Designing a minibinder against a Paenibacillus serine/threonine protein phosphatase

The target is a serine/threonine protein phosphatase from Paenibacillus, possibly just one domain of it.

Target sequence: MDERLNTVPCGFVSLTEELKIAEVNTTLLILLGYSEQTKLKGQPINLILSGPSRIFFNIYFTPLATLNNRVDEMFLTLQTTTGENLPVLLNAARHEINGGMRYECIVFPIRRQLEYEQQVNKAENAAVKAKYKLELLQASITHKQQIAAKLEEQIEQYDQDLLQKKLELEAIRVELAQLKRSSQTPGDRGNER

Starting minibinder: SPPRANLTRPEARPVFAAEYRAGVRRMFPDLSDDEADRLADRDIATPAFLPYFDFFRRHVLPL

Predicted structure:
């Protein structure tokens, strides 16, 4: 391994066709907290990946690398010896070496970029959620307005029914008063005639 | 349907979820489909998983 790979500020890892660690540089060892690469050499790459990154890497890495001979800016979270997650971008190139395929990968820590992207995503999600909430409130207002209009129609009908009954009562009062006049007058004789 | 490369970010989420679930099922064949999907959905729901989804959008979805 070229000694210059041990001084660059990014991690380097070489993987076999079986996705086992063939080489790592000193920078990657320091980032992960390993004292010697002997604990990594020959081990599956999954050893240094967080649980979600194991799944993600195994779904997408080999198909992309086979299709394009490279993988660009793959987000992964590596797992350090203390169990902490280290967010990185991985760039890989696929090469044939000694009749077999090797993947030469650089690993670049991205904590600051990740924080910015998370802030943007959070703001976008909040905006979508607020818009949906507003739509629900607007629908609720429309529904209540429809109910109120229906109640106003019912009140108007009750007012008309009440007026009709008052008119009926007054007609009965008039008729009763006419009957009283007939019984109080000499109309018992009835005929005047 | 719109071409896959033209999906908006919200439209791409169910596509990612389906592919991630399929991957979890393949990696953990001892889990029932329901168990694997619950594991996949739990991962996808965490905010820390958004950068994986954004990589999918940039580099996988357009293929």
């Amino acid at each position: 391994m070229d000694e210059r790979l041990n001084t660059v500020p990014c991690g380097f890892v070489s993987l076999t066709e079986e996705l086992k660690i063939a080489e790592v540089n000193t920078t990657l060892l320091i980032l992960l907290g390993y004292s010697e690469q002997t604990k990594l050499k020959g081990q599956p790459i999954n050893l240094i990946l967080s649980g979600p990154s194991r799944i993600f890497f195994n779904i997408y890495f080999t198909p992309l690398a086979t299709l394009n001979n490279r993988v660009d800016e793959m987000f992964l979270t590596l797992q350090t010896t203390t169990g902490e997650n280290l967010p990185v971008l991985l760039n890989a190139a696929r090469h044939e070496i000694n009749g077999g395929m090797r993947y030469e990968c650089i690993v670049f820590p991205i904590r600051r970029q990740l924080e910015y992207e998370q802030q943007v995503n959070k703001a976008e999600n909040a905006a979508v959620k607020a818009k949906y909430k507003l739509e629900l409130l607007q629908a609720s207002i429309t529904h209540k307005q429809q109910i109120a209009a229906k109640l106003e129609e019912q009140i108007e009908q009750y007012d008309q029914d009440l007026l009709q009954k008052k008119l009926e009562l007054e007609a009965i009062r008039v008729e009763l008063a006419q009957l009283k006049r007939s019984s109080q007058t000499p109309g018992d004789r009835g005929n005047e005639r | 349907s719109p071409p896959r490369a033209n999906l908006t970010r919200p439209e791409a989420r169910p596509v990612f979820a389906a592919e991630y679930r399929a991957g979890v099922r393949r990696m953990f064949p001892d889990l029932s489909d329901d168990e694997a999907d619950r594991l996949a959905d739990r991962d996808i729901a965490t905010p820390a998983f958004l950068p994986y989804f954004d990589f999918f959008r940039r580099h996988v979805l357009p293929l």

All the structures and outcomes here come from computer predictions, and none has been measured in an experiment.

Step 1. The predicted interaction between the target and the F28H variant benefits. In a binder loop, F28 rests against the target's I55, whereas the smaller, more polar histidine only grazes it. The binder's Y20 also loses touch with the target's I59. These lost contacts don't explain the gain, but they suggest that position 28 needs no large hydrophobic ring. F28H is carried forward into the baseline, the best design so far.

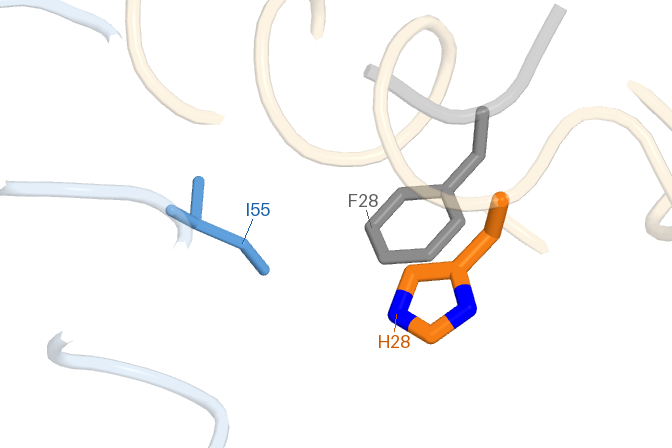
F28H beside the target's I55, with the old side chain in gray, the new one in orange and target residues in blue. Only one of the repeated predictions is pictured each time, with dashes for its possible hydrogen bonds; the description keeps to bonds found in a majority of the models.

Step 2. For binding to the target, F55N is predicted to be strongly detrimental. From the binder's third helix, F55 lies against the target's F56, L64, E73 and M74. Asparagine keeps F56 and M74 and adds F75, hydrogen bonding to its backbone, but lets go of L64 and E73. Elsewhere, gains include a salt bridge from the binder's R58 to the target's E73, while the binder's F16 and Y52 both slip off the target's F56. The new polar contacts apparently cannot make up for a large ring in this mostly hydrophobic patch, so F55 stays.

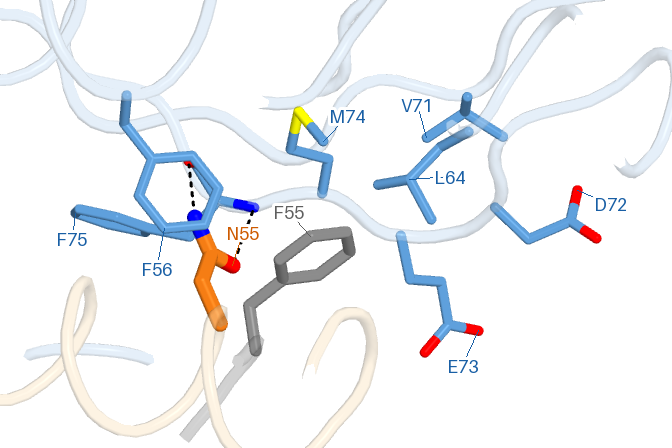
F55N among the target's F56, L64, E73, M74 and F75.

Step 3. What G23M + D43W + F55I does, in the prediction, is sharply reduce binding. In the baseline, G23 in the binder's first helix skims the target's I55 and I59, and D43 in the second helix skims the target's P52. Both become much bulkier just as position 55 loses its ring. The variant cannot be placed on the target with confidence, so there are no new contacts to read and no single substitution to blame. All three are dropped.

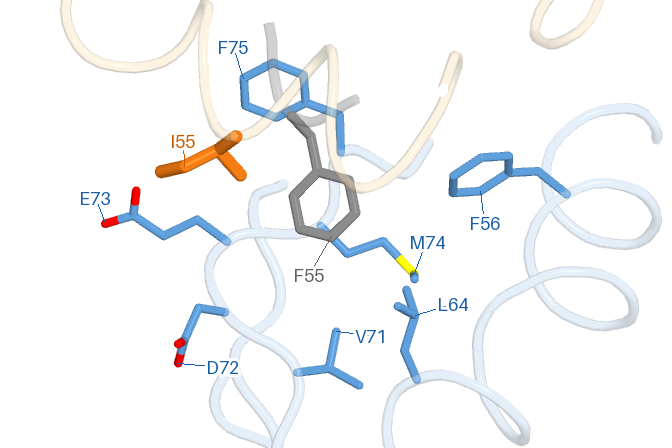
The F55I substitution, with the target's F56, L64, E73 and M74.

Step 4. The expected effect of F55I alone on affinity is strongly detrimental. Again no reliable bound arrangement emerges, so this substitution is enough to cause a large loss without the other two from step 3. Isoleucine is hydrophobic, but it is shorter than phenylalanine and branches close to the backbone. Spanning the target's F56, L64 and M74 probably takes the reach and flat face of a large ring. The baseline keeps F55.

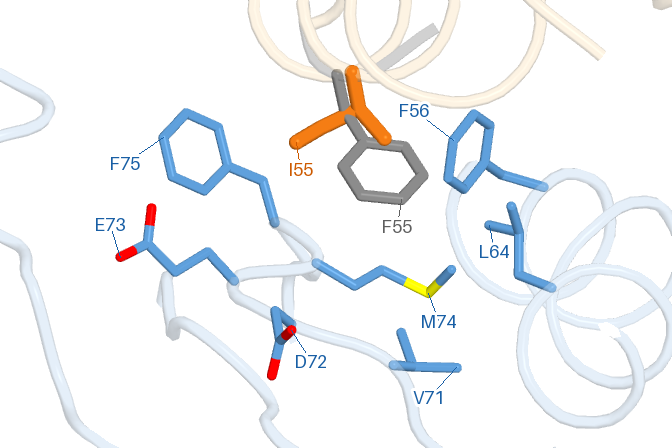
F55I on its own, near the target's F56, L64 and M74.

Step 5. Here P51E greatly lowers predicted binding. P51, in the binder's third helix, nestles against the target's F75 and L114. Glutamate still touches both, but it brings a negative charge close to the target's E117. The binder's F49 also comes off the target's P52, though its F16 picks up the target's Y60. Charge repulsion is a plausible cause, as is the loss of a compact, nonpolar side chain that suits its two hydrophobic neighbors. Proline stays.

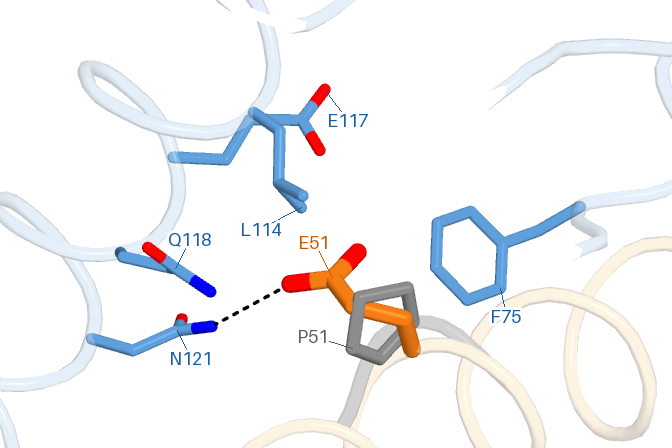
P51E with the target's F75, L114 and E117.

Step 6. Variant H28N + P51R + Y52K has a far lower predicted affinity than the baseline. Its position on the target is too uncertain to interpret. The binder's H28 has little contact to lose, but its Y52 sits against the target's P52, S53, F56 and F75 and hydrogen bonds to S53 and T77. Two long, positively charged side chains at binder positions 51 and 52 may be a poor match for this largely nonpolar surface. Their separate effects are unknown, and the set is discarded.

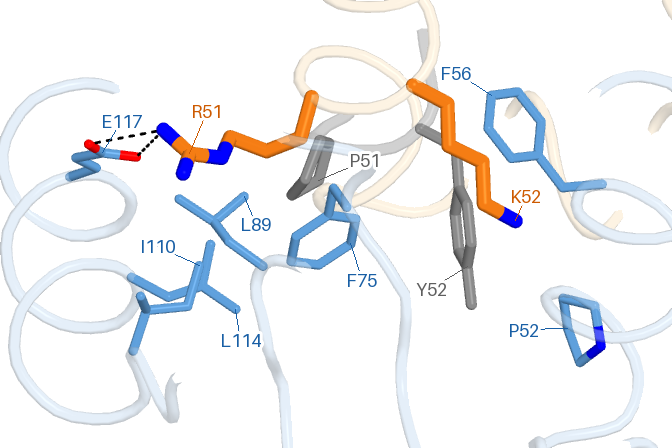
Y52K and P51R, with target residues including P52, F56, F75, L114 and E117.

Step 7. The modelled interaction between the target and the F49H variant suffers badly. F49, in the binder's third helix, leans on the target's P52, a natural pairing because proline rings stack well against aromatic faces. Histidine hardly reaches it. The drop is large for so small a change in contacts, so the phenylalanine may also help hold the binder's own shape. The swap that helps at position 28 does not transfer here, and F49 remains.

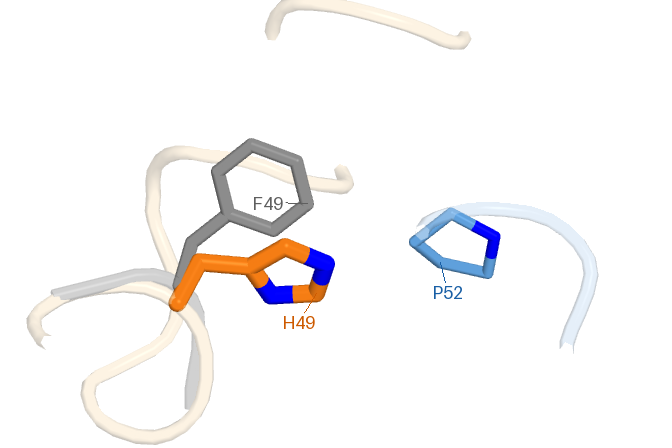
F49H next to the target's P52.

Step 8. For binding to the target, M27S is predicted to be about neutral. Methionine in the binder's first helix lies along the target's I55 and N58, and the much shorter serine only brushes them. Giving up that packing costs little, which suggests that a visible contact need not be an important one. With no clear gain, the baseline retains M27.

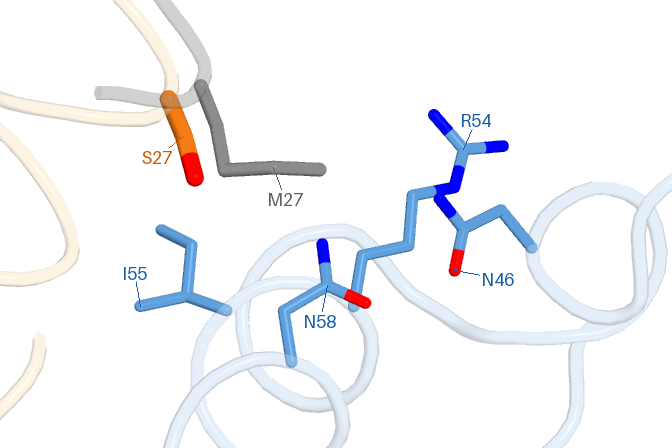
M27S near the target's R54, I55 and N58.

Step 9. What F49M + F55H + L63F is expected to do is cut binding severely. No trustworthy complex is predicted. The variant alters the binder's contact with the target's P52 at position 49, its broad hydrophobic contact at 55, and its terminal L63, which touches the target's L67. Histidine is aromatic but smaller and more polar than phenylalanine, so the loss fits the earlier results at 55, although it cannot be pinned on that substitution. None of the three is kept.

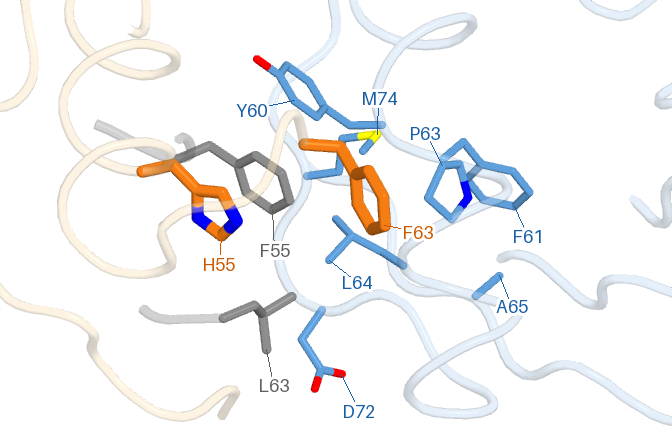
F55H and L63F, laid onto the baseline's pose, with target residues including Y60, L64, D72 and M74.

Step 10. The computed effect of D43Y + L50P + Y52F on affinity is heavily detrimental. This variant also has no dependable placement on the target. In the baseline, the binder's D43 and L50 make only glancing contact with the target's P52 and N121, respectively. Proline at 50 could distort the third helix, and phenylalanine at 52 lacks the hydroxyl for hydrogen bonding to the target's S53 and T77. This step cannot separate the three effects, and the baseline is unchanged.

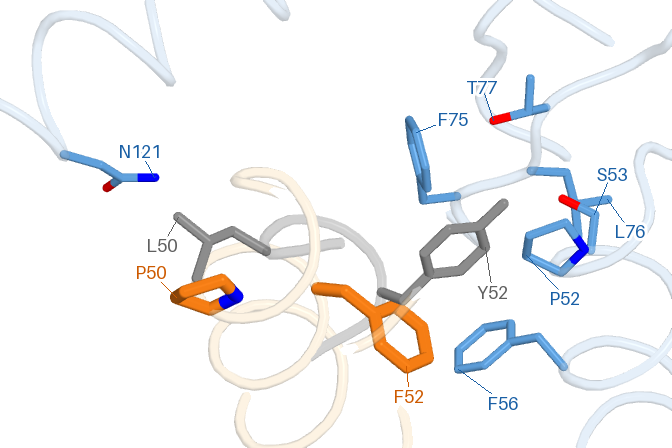
Y52F and L50P, laid onto the baseline's pose, with target residues including S53, F56, T77 and N121.

Step 11. Here F16Y lowers predicted binding by a wide margin. F16, in the binder's first helix, presses against the target's F56. Tyrosine adds only a hydroxyl, yet it makes just faint contact with the target's F56 and Y60, and the binder's P51 loses the target's L114. The site may have little room for anything larger than phenylalanine, so that even a small addition disturbs packing farther away. F16 stays.

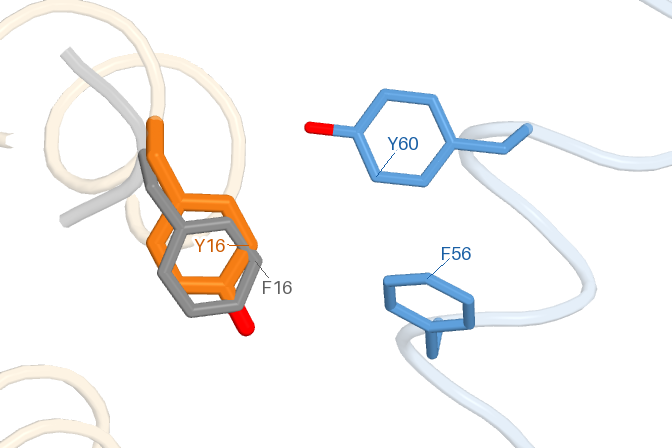
F16Y beside the target's F56 and Y60.

Step 12. Variant V24F has about the same predicted affinity as the baseline. Valine in the binder's first helix touches the target's I55, and phenylalanine does likewise without finding another partner. There seems to be room for a larger hydrophobic group here, but little reward for it. The baseline keeps V24.

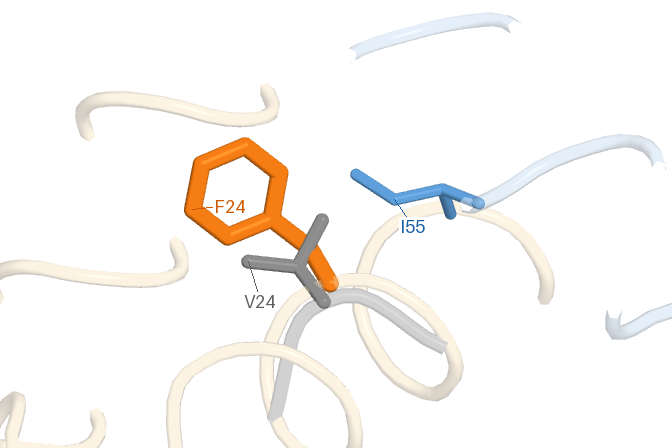
V24F with the target's I55.

Step 13. The predicted interaction between the target and the D43Y variant benefits. Aspartate in the binder's second helix scarcely meets the target's P52, while tyrosine settles against it. The binder's Y20 gains a hydrogen bond to that proline's backbone and a contact with the target's F56, and its L50 reaches the target's N121. The binder's Y52, meanwhile, gives up the target's P52. An aromatic face probably suits this nonpolar spot better than a carboxylate does. D43Y joins the baseline, and its gain suggests that the loss in step 10 comes from the substitutions it accompanies there.

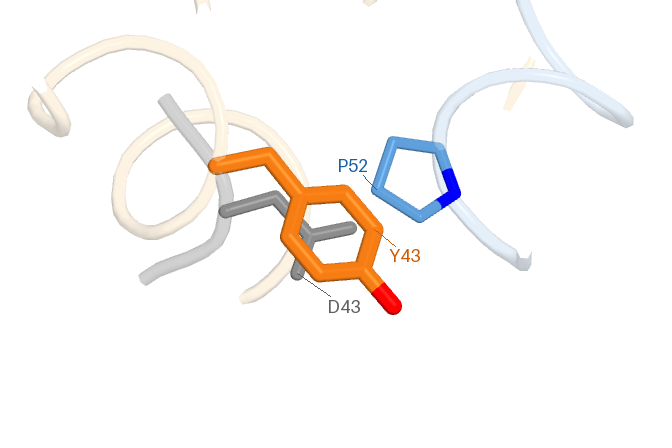
D43Y beside the target's P52.

Step 14. For binding to the target, F16W is predicted to be highly detrimental. The binder's F16 contacts the target's F56, but with tryptophan in its place no convincing complex is found. Both larger aromatics have now done much worse at this position, which supports the idea of a snug site sized for phenylalanine. The substitution is dropped.

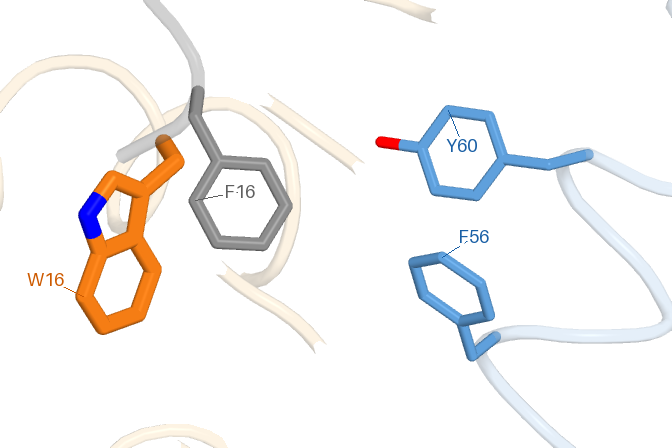
F16W near the target's F56 and Y60.

Step 15. What A48D + Y52M + F56W does, according to the prediction, is boost binding. All three sit in the binder's third helix. A48 only skims the target's F75 and Q118, whereas aspartate lies against F75 and hydrogen bonds to T77. Methionine at 52 gives up tyrosine's hydrogen bonds to the target's S53 and T77, but keeps its F56 and F75 and regains its P52. Tryptophan at binder position 56 preserves the packing against the target's Y60 and adds a hydrogen bond to it. Elsewhere, the binder's F16 reaches the target's Y60 and its Y43 extends to G51 and I55, while its F49 and H59 lose the target's P52 and D72, respectively. Aspartate may take over the polar role at T77, leaving methionine to fill hydrophobic space. The credit belongs to the set, and all three enter the baseline.

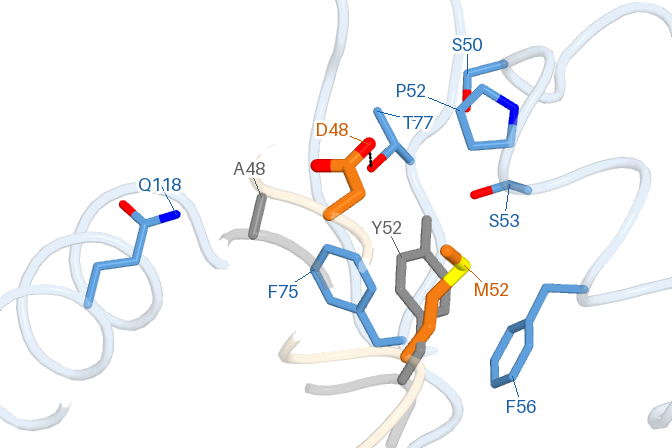
Y52M and A48D, with target residues including P52, S53, F56, F75 and T77.

Step 16. No real effect on affinity is expected from R26Q. Arginine in the binder's first helix makes only marginal contact with the target's I59, and glutamine makes no consistent contact at all. The positive charge has no evident partner on the target, which may be why removing it matters so little. R26 is retained.

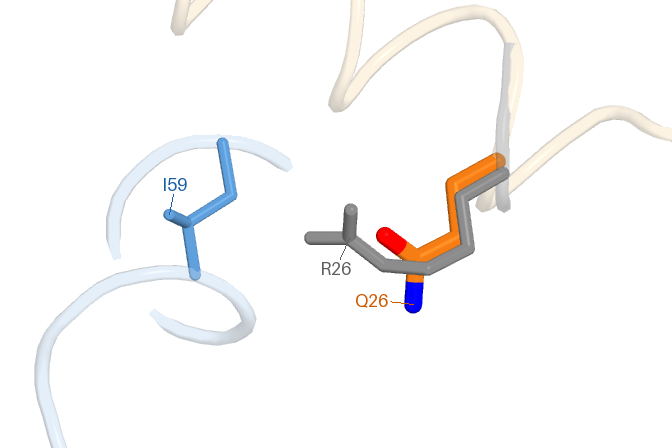
R26Q near the target's I59.

Step 17. Here Y20F + P51E + W56N lowers predicted binding steeply. The binder shifts on the target. Without its hydroxyl, position 20 loses the hydrogen bond to the backbone of the target's P52 and moves from I55 and F56 to I59 and Y60. Glutamate at 51 leaves the target's F75 and L114 and merely brushes Q118. Asparagine at 56 trades the target's Y60 for its F56 and F75, with a hydrogen bond to the F75 backbone. Despite some new packing elsewhere, the binder's F16 loses the target's F56 and Y60, and its E19 no longer hydrogen bonds to Y60. P51E is a suspect after step 5, but the other two substitutions also remove contacts, so the blame cannot be divided. The baseline stands.

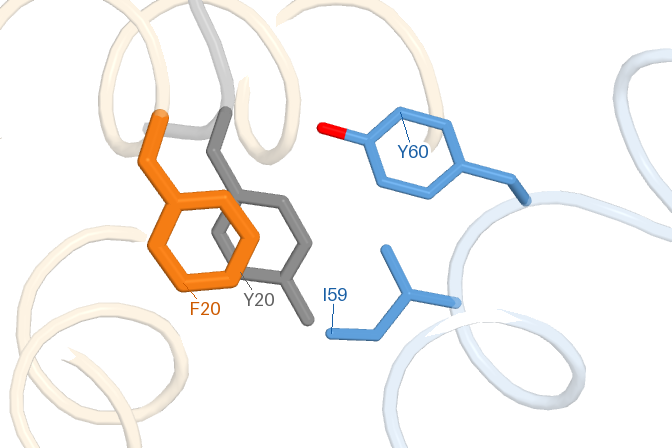
Y20F with the target's I59 and Y60, the old binder laid onto the new pose.

Step 18. Variant F55W has a predicted affinity similar to the baseline's. Like phenylalanine, tryptophan covers the target's F56, L64 and M74. It also reaches Y60 and swaps packing against E73 for hydrogen bonds to the backbone of D72 and E73. These extras bring no clear gain, but the result fits a site that needs a large aromatic ring. F55 stays.

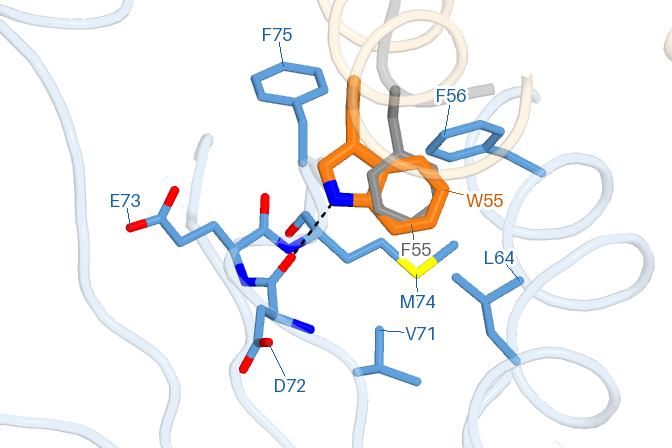
F55W among the target's F56, L64, D72, E73 and M74.

The best design overall comes from step 15 and carries F28H + D43Y + A48D + Y52M + F56W. It is predicted to bind far better than the starting design, and its modelled interface is confident.

Final minibinder: SPPRANLTRPEARPVFAAEYRAGVRRMHPDLSDDEADRLADRYIATPDFLPMFDFWRRHVLPL

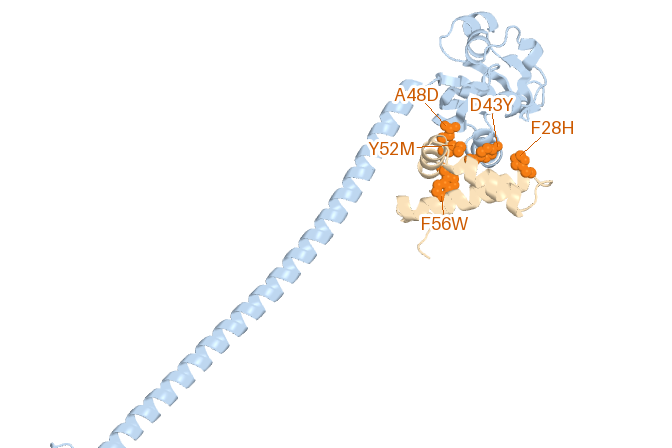
The whole final complex, with the target in pale blue, the binder in pale orange and the side chains that differ from the start as orange spheres.

The predictions favor a binder that covers the target's hydrophobic surface around P52, I55, F56, Y60, L64, M74 and F75 with well-fitted side chains. On the binder, that means a large aromatic at 55, either phenylalanine or tryptophan, and phenylalanine at 16 and 49. Proline at 51 suits the target's F75 and L114, and tyrosine at 43 suits its P52. The binder's D48, M52 and W56 are favored as a group, combining packing with hydrogen bonds to the target's T77 and Y60. The binder's Y20 and E19 supply further hydrogen bonds, though neither is tested alone. Histidine is preferred to phenylalanine at 28, and positions 24, 26 and 27 tolerate the changes tried.

The predictions argue against smaller side chains at binder position 55, larger rings at 16, histidine at 49, and a negative charge at 51 near the target's E117. New hydrogen bonds appear most useful when the hydrophobic packing around them is preserved.